Redesigning a nanobody against an S1 domain protein

A patch of beta strands, bordered by loops and a helix, is the surface this nanobody covers on its target, an S1 RNA-binding domain-containing protein from Mycoplasmatota. Every structure and binding outcome here is computed rather than measured.

Target sequence: MKNGDIVTGKVKSINKNYFWVDLPNDYQGVVFIQEVSDYYIKNLSEMFVLGDEIKLKVLSVSHRNKKASLSFKAIRPKYLKIPFTYKINETKNGFENLFQHAKKEVEKWRK

Starting nanobody: EVQLVESGGGLVQAGGSLRLSCVASGIDVSKSHLAWYRQPPGNERDWVATILGESTMYADSVKGRFTVSRDNAKNTLYLQMNSLEPEDTATYYCWDFLNEIWGQGTLVTVSS

A model of the two together, with the target as the first chain:
Amino acid sequence: MKNGDIVTGKVKSINKNYFWVDLPNDYQGVVFIQEVSDYYIKNLSEMFVLGDEIKLKVLSVSHRNKKASLSFKAIRPKYLKIPFTYKINETKNGFENLFQHAKKEVEKWRK
Amino acid sequence: EVQLVESGGGLVQAGGSLRLSCVASGIDVSKSHLAWYRQPPGNERDWVATILGESTMYADSVKGRFTVSRDNAKNTLYLQMNSLEPEDTATYYCWDFLNEIWGQGTLVTVSS
């Protein structure tokens, strides 16, 4: 797992300004409210439910502590004030078609 | 080994400006979840600013006056501090959220 990867996290806990997800290989991810939407969010608990499995973009990783900082909005144009600036990162570890995968996710969310 | 070293602190008069630097080793600043904190004399550490991906976030007390940025070529995090006030007097620390590593701090003193 590295920056730019798209991973599926299972919602473990939801706090006022962030939520935690379980990730593969015993990693834990955090999603801060600023990475959920560019728009105002009153309550994260109204958007997410414990146990939800959601696709998230990796923004930063600590392999030492098995933790990652993740983004919900980075692959969902509906939550971006400037949706044409989303980033698609290819991974050097053989994720050759990550762009195509991210493009499909973005198109699903444009409506 | 992750290491963060702050510099650029000093004595400045109110209304002045300073730029702090945090030079990192063992991590790539362009890919890291980093923040600035400050500890006023006799007080707890307070959050100042965060940078993660393309997002920056600021405490209300510094919005519009402070700017966090990075120079990937120098593997360095910056804090540009403008319109400094005596209440900004503190030791400033950089912090790596996921590795849980603090720098040693750099003292900023703002005189009236």

Residues are numbered sequentially along each chain, not by an antibody scheme. Every substitution is in the binder, and each mutant is made from and compared with the current lead, initially the starting nanobody.

Is alanine in place of Leu98 harmful or helpful? Result: Very harmful, the prediction suggests. This CDR3 leucine lies against target Ser60, Val61, Lys67 and Ala68, and its backbone hydrogen-bonds to target Asn65. The mutant has no reliable placement, probably because alanine is too small to cover that surface.

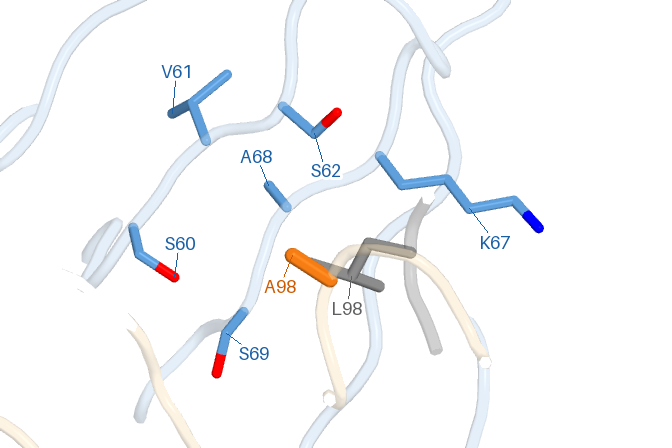
Alanine at 98 near target Ser60, Val61 and Lys67, with the old side chain gray, the new one orange and target residues blue. Throughout, dashed lines are the polar contacts of just the one model drawn; the text counts only contacts that most of the models share.

Would threonine in place of Leu52 make a stronger or weaker candidate? Result: Much weaker, the model suggests. In CDR2, Leu52 rests against target Leu59 and Ser69. Shorter, more polar threonine yields no convincing complex and may lose that nonpolar contact.

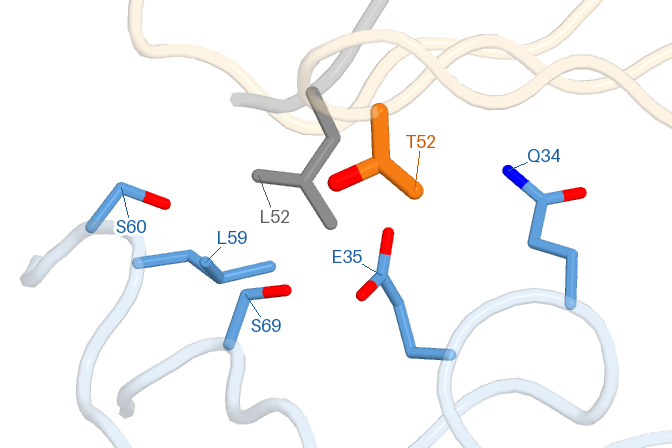
Threonine at 52, with target Leu59 and Ser69.

With lysine in place of Ser55, is predicted binding stronger or weaker? Result: Far weaker. This CDR2 serine hydrogen-bonds to target Glu35. Lysine offers a complementary charge, yet the mutant finds no dependable position, so a short hydrogen-bond donor may fit better.

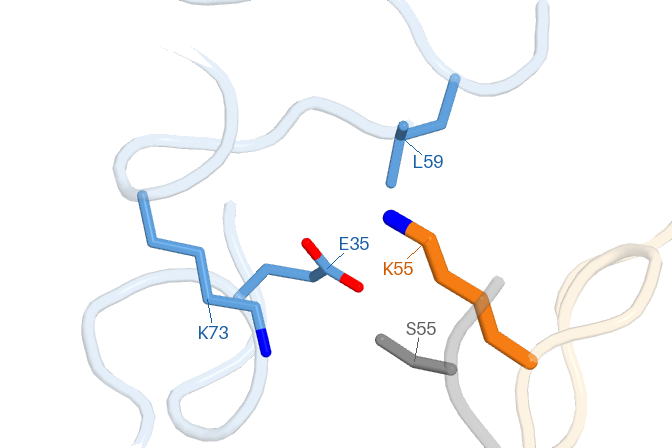
Lysine at 55, with target Glu35, Leu59 and Lys73.

Does tryptophan in place of Leu52 improve predicted binding? Result: No, it is a large regression. No credible arrangement emerges. The broad ring may not fit where leucine meets target Leu59 and Ser69.

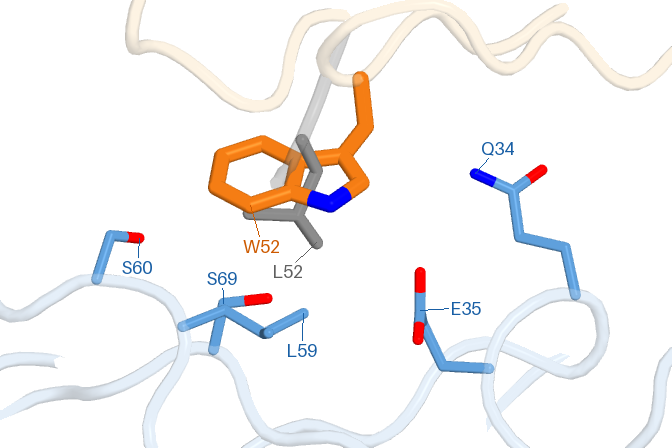
Tryptophan at 52, with target Glu35, Leu59 and Ser69.

In the model, does isoleucine in place of Leu52 tighten or loosen the complex? Result: It loosens it. The mutant cannot be placed reliably. Isoleucine matches leucine in size but branches nearer the backbone, which may hinder its fit against target Leu59 in this background.

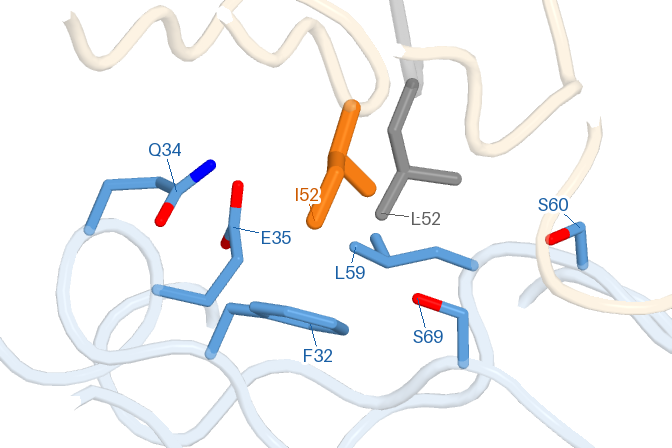
Isoleucine at 52, with target Leu59 and Ser69.

Should serine in place of Met57 bind worse than the current lead? Result: Yes, worse, by prediction. This CDR2 methionine leans on target Gln34. Serine probably lacks the reach, and the complex becomes uncertain.

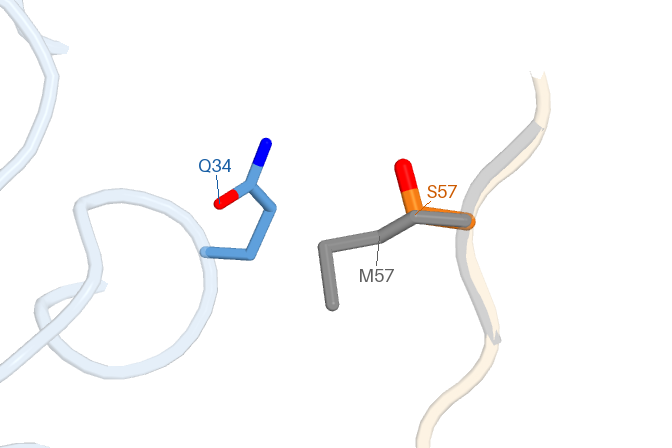
Serine at 57 near target Gln34, overlaid on the earlier pose.

Does leucine in place of Ile101 harm or help? Result: It is predicted to do considerable harm. Ile101, in CDR3, only grazes target Arg64, yet the mutant has no trustworthy placement. The contacts do not explain this.

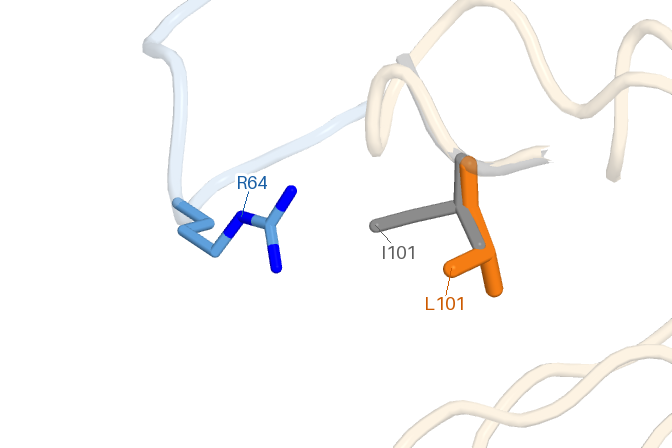
Leucine at 101 near target Arg64, overlaid on the earlier pose.

Would threonine in place of Lys31 give a stronger or weaker candidate? Result: Stronger, the model suggests. This CDR1 position keeps its backbone hydrogen bond to target Ser60 and gains a hydrogen bond to target Asn3. A short polar side chain may suit the spot better than long, charged lysine. Thr31 joins the current lead.

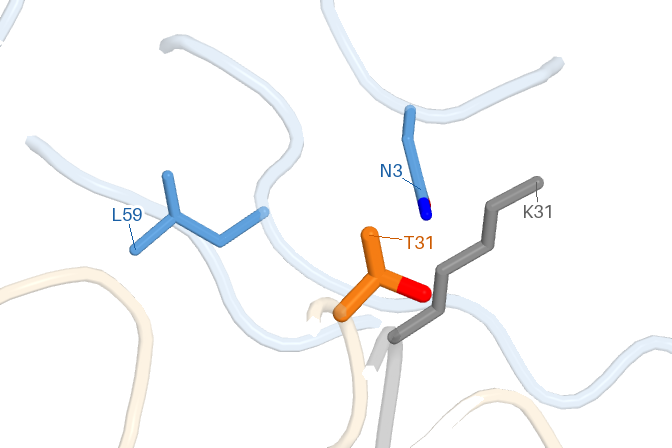
Threonine at 31, with target Asn3 and Leu59.

With aspartate in place of Thr31, leucine in place of His33 and glutamine in place of Gly53, is predicted binding stronger or weaker? Result: Weaker. Asp31 keeps threonine's hydrogen bonds, and Gln53 newly reaches target Leu59. Leu33, in CDR1, still meets target Phe32 but loses histidine's packing and hydrogen bond with target Ser69. That loss is a plausible cause, though this mutant cannot separate the substitutions.

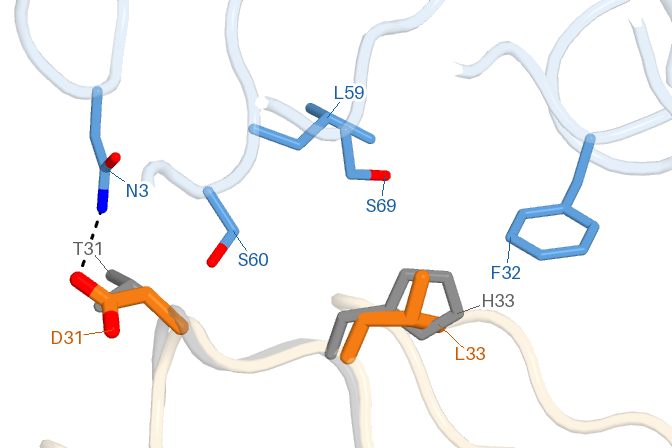
Leucine at 33 and aspartate at 31, with target Asn3, Phe32 and Ser69.

Do tyrosine in place of Leu52, leucine in place of Glu54 and tyrosine in place of Met57 improve predicted binding? Result: No, they set it far back. In the current lead, Leu52 meets target Leu59 and Ser69, Met57 meets target Phe32 and Gln34, and Glu54 has no stable partner. The mutant lacks a convincing placement. The rings may crowd CDR2, but no single substitution can be blamed.

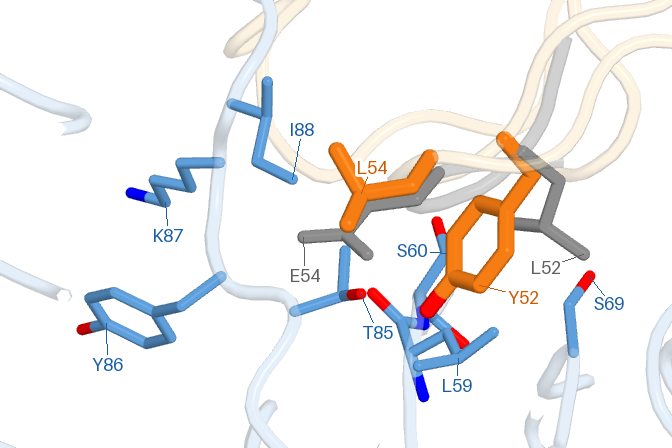
Tyrosine at 52 and leucine at 54, overlaid on the earlier pose, with target Leu59, Ser69 and Tyr86.

Do isoleucine in place of Leu52, valine in place of Gly53 and tyrosine in place of Leu98 tighten or loosen the modelled complex? Result: They tighten it. Tyr98 covers leucine's old patch plus target Ser62, and hydrogen-bonds to target Ser60 and Ser69, including their backbones. A ring bearing a hydroxyl plausibly suits this partly polar surface. Ile52 keeps leucine's partners, while Val53 brushes target Asn3, Leu59 and Ser60.

Binder Met57 also gains contact with target Glu35, although binder Asn99 loses its hydrogen bond to target Ser62, and position 98 its backbone bond to target Asn65. Since Ile52 alone fared worse, its partners probably compensate or change its fit, but neither is tested separately. All three enter the current lead.

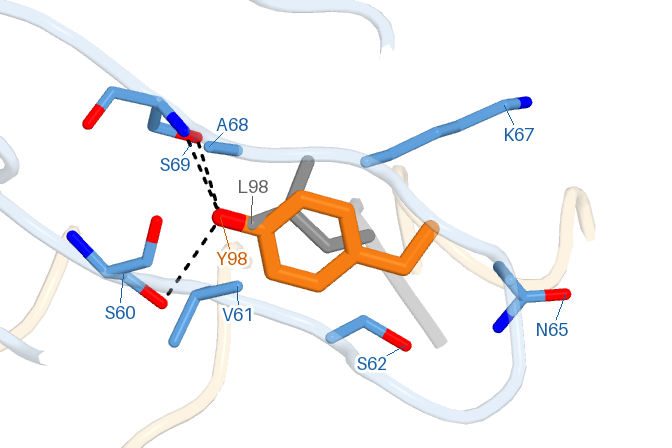
Tyrosine at 98, with target Ser60, Val61, Lys67 and Ser69.

Should leucine in place of Phe97 bind worse than the current lead? Result: Yes, far worse in the model. This CDR3 ring sits against target Trp20, Val30 and Phe32. Of these, leucine keeps only Val30, while picking up target Tyr18. The binder shifts, and its Ser55 and Tyr98 lose hydrogen bonds to target Glu35 and Ser60, respectively. The aromatic patch seems to need a ring.

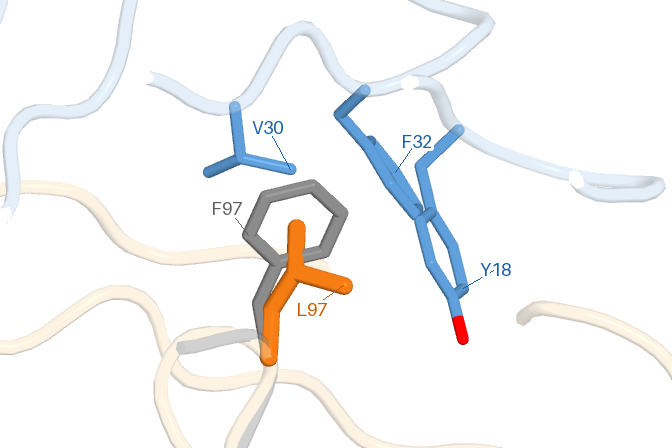
Leucine at 97, with target Tyr18, Val30 and Phe32 and the old binder overlaid on the new pose.

Is aspartate in place of Asn99 harmful or helpful? Result: Helpful, the prediction suggests. In CDR3, asparagine only skims target Arg64 and Asn65. Aspartate forms a salt bridge with the first and a hydrogen bond with the second, and binder Tyr98 regains the backbone bond to target Asn65. With shape nearly unchanged, the negative charge is the likely benefit. Asp99 joins the current lead.

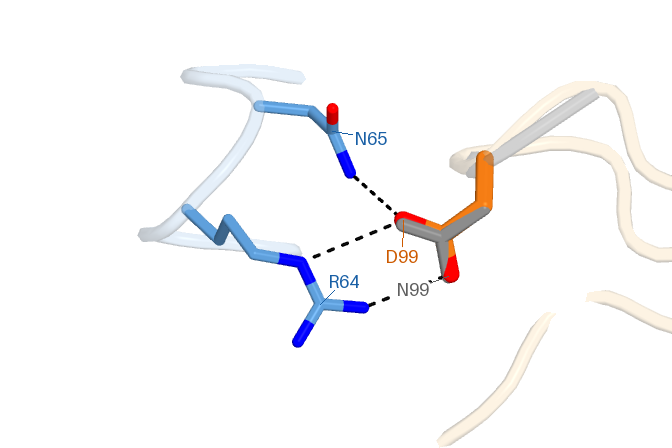
Aspartate at 99, with target Arg64 and Asn65 and the old binder overlaid on the new pose.

Would lysine in place of Asp99 make a stronger or weaker candidate? Result: Much weaker, by prediction. No dependable complex forms. Lysine gives up the salt bridge and probably repels target Arg64.

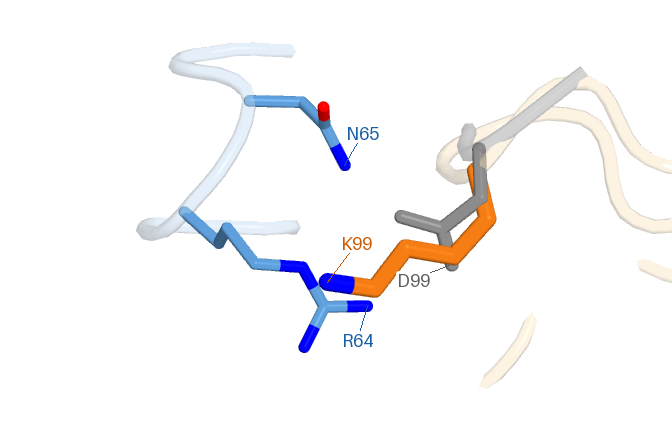
Lysine at 99 near target Arg64 and Asn65, overlaid on the earlier pose.

With lysine in place of Ser32, is predicted binding stronger or weaker? Result: Far weaker. This CDR1 serine makes only light contact with target Ser60, yet the mutant has no reliable position. Lysine's length or charge may be at fault, but the contacts leave this open.

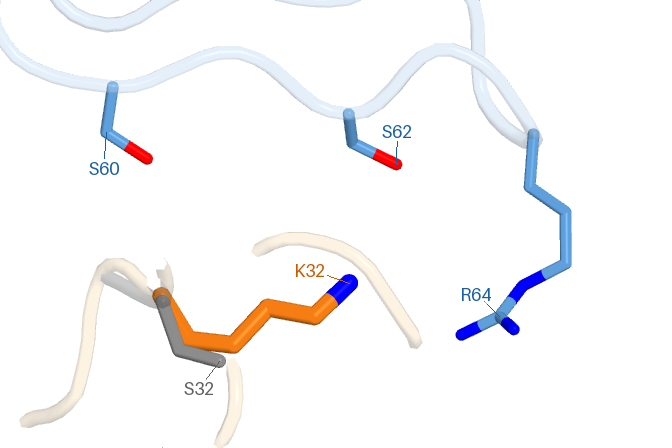
Lysine at 32 near target Ser60, Ser62 and Arg64, overlaid on the earlier pose.

Does leucine in place of Glu54 improve predicted binding? Result: No, it is a large regression. The glutamate has no lasting target contact, and leucine merely grazes target Asn89. Despite some new packing elsewhere, binder Ser55, Phe97 and Tyr98 lose contacts with target Glu35, Val30 and Val61, respectively. Why the effect spreads so far is unclear.

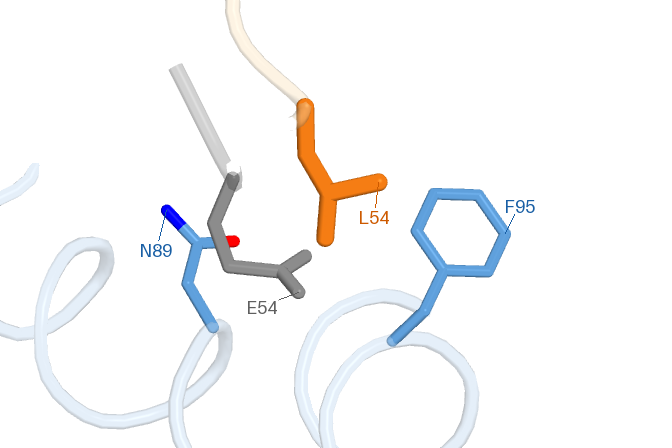
Leucine at 54, with target Asn89 and Phe95.

In the model, does serine in place of Thr31 tighten or loosen the complex? Result: Neither; it is about the same. Both residues make the backbone hydrogen bond to target Ser60, and the earlier bond to target Asn3 is already absent from the current lead. Threonine's methyl group seems dispensable, but Thr31 stays.

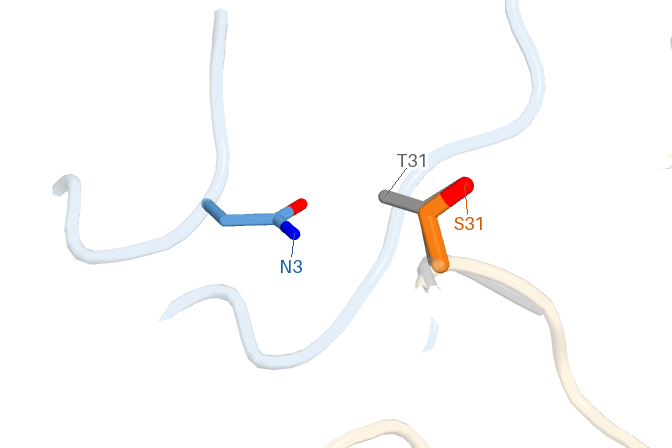
Serine at 31, with target Asn3.

Should a mutant with tryptophan in place of Gly26, tyrosine in place of Ile52 and phenylalanine in place of Thr56 bind worse than the current lead? Result: Yes, it is expected to bind far worse. Trp26 loses glycine's faint contact with target Arg64, and position 56 still has no steady partner. Tyr52 leaves target Leu59 and Ser69 for target Phe32 and Glu35, hydrogen-bonding to the latter. The binder shifts, breaking the hydrogen bonds of its Thr31, His33 and Ser55. Bulk at 52 is a suspect, though not isolated here.

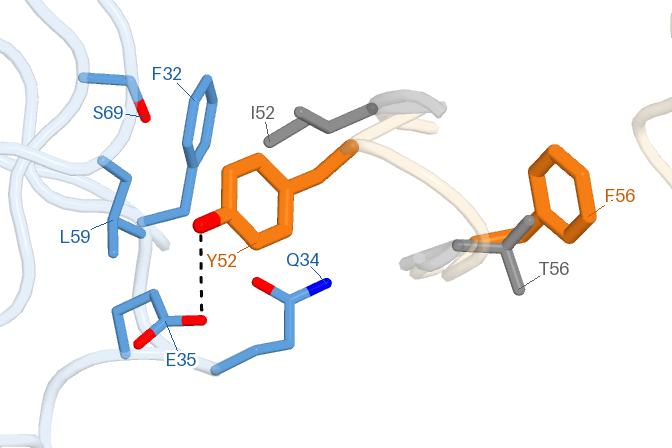
Tyrosine at 52 and phenylalanine at 56, with target Phe32, Glu35 and Leu59 and the old binder overlaid on the new pose.

Is leucine in place of His33, on its own, harmful or helpful? Result: Harmful, the model suggests. Leucine still meets target Phe32 but cannot replace the hydrogen bond to target Ser69. The binder moves, gaining contacts through its framework residues Tyr37 and Trp47 but losing those of its Thr31 and Ser55 with target Ser60 and Glu35. Histidine probably helps fix the orientation.

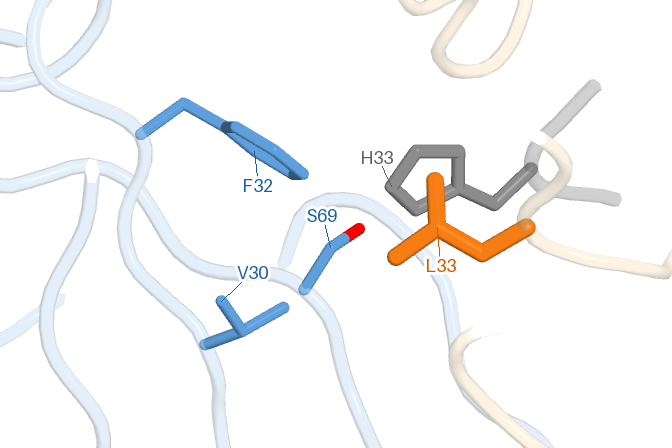
Leucine at 33, with target Val30, Phe32 and Ser69.

The best design overall carries Thr31, Ile52, Val53, Tyr98 and Asp99. It is predicted to bind far better than the starting nanobody, with a confidently modelled interface.

Final sequence: EVQLVESGGGLVQAGGSLRLSCVASGIDVSTSHLAWYRQPPGNERDWVATIIVESTMYADSVKGRFTVSRDNAKNTLYLQMNSLEPEDTATYYCWDFYDEIWGQGTLVTVSS

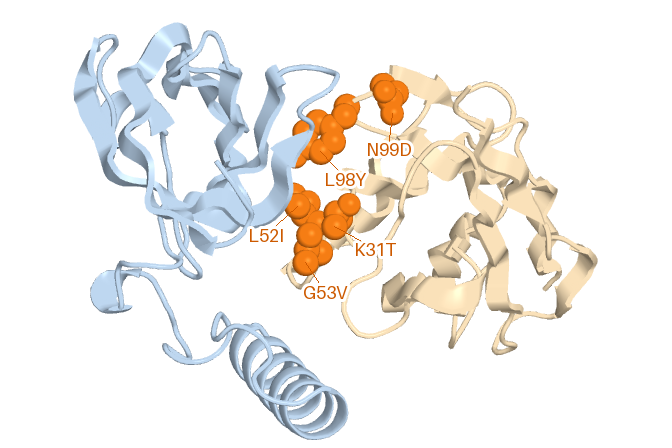
The final complex, with the target pale blue, the binder pale orange and side chains that differ from the start as orange spheres.

For this target, the predictions favor a CDR3 with phenylalanine at 97 against target Trp20, Val30 and Phe32, tyrosine at 98 reaching target Ser60 and Ser69, and aspartate at 99 facing target Arg64. Binder Glu100, never varied, pairs with target Lys67. In CDR1, they favor threonine or serine at 31 and histidine at 33 to hydrogen-bond with target Ser69. In CDR2, they favor a medium aliphatic residue at 52 against target Leu59, serine at 55 for target Glu35, and methionine at 57 along target Gln34. Isoleucine at 52 is supported only alongside Val53 and Tyr98.

The predictions argue against lysine at binder positions 32, 55 or 99, threonine or large rings at 52, and smaller side chains at 57, 97 or 98. They also favor keeping binder Glu54 and Ile101, since replacing either with leucine is costly despite their little contact with the target.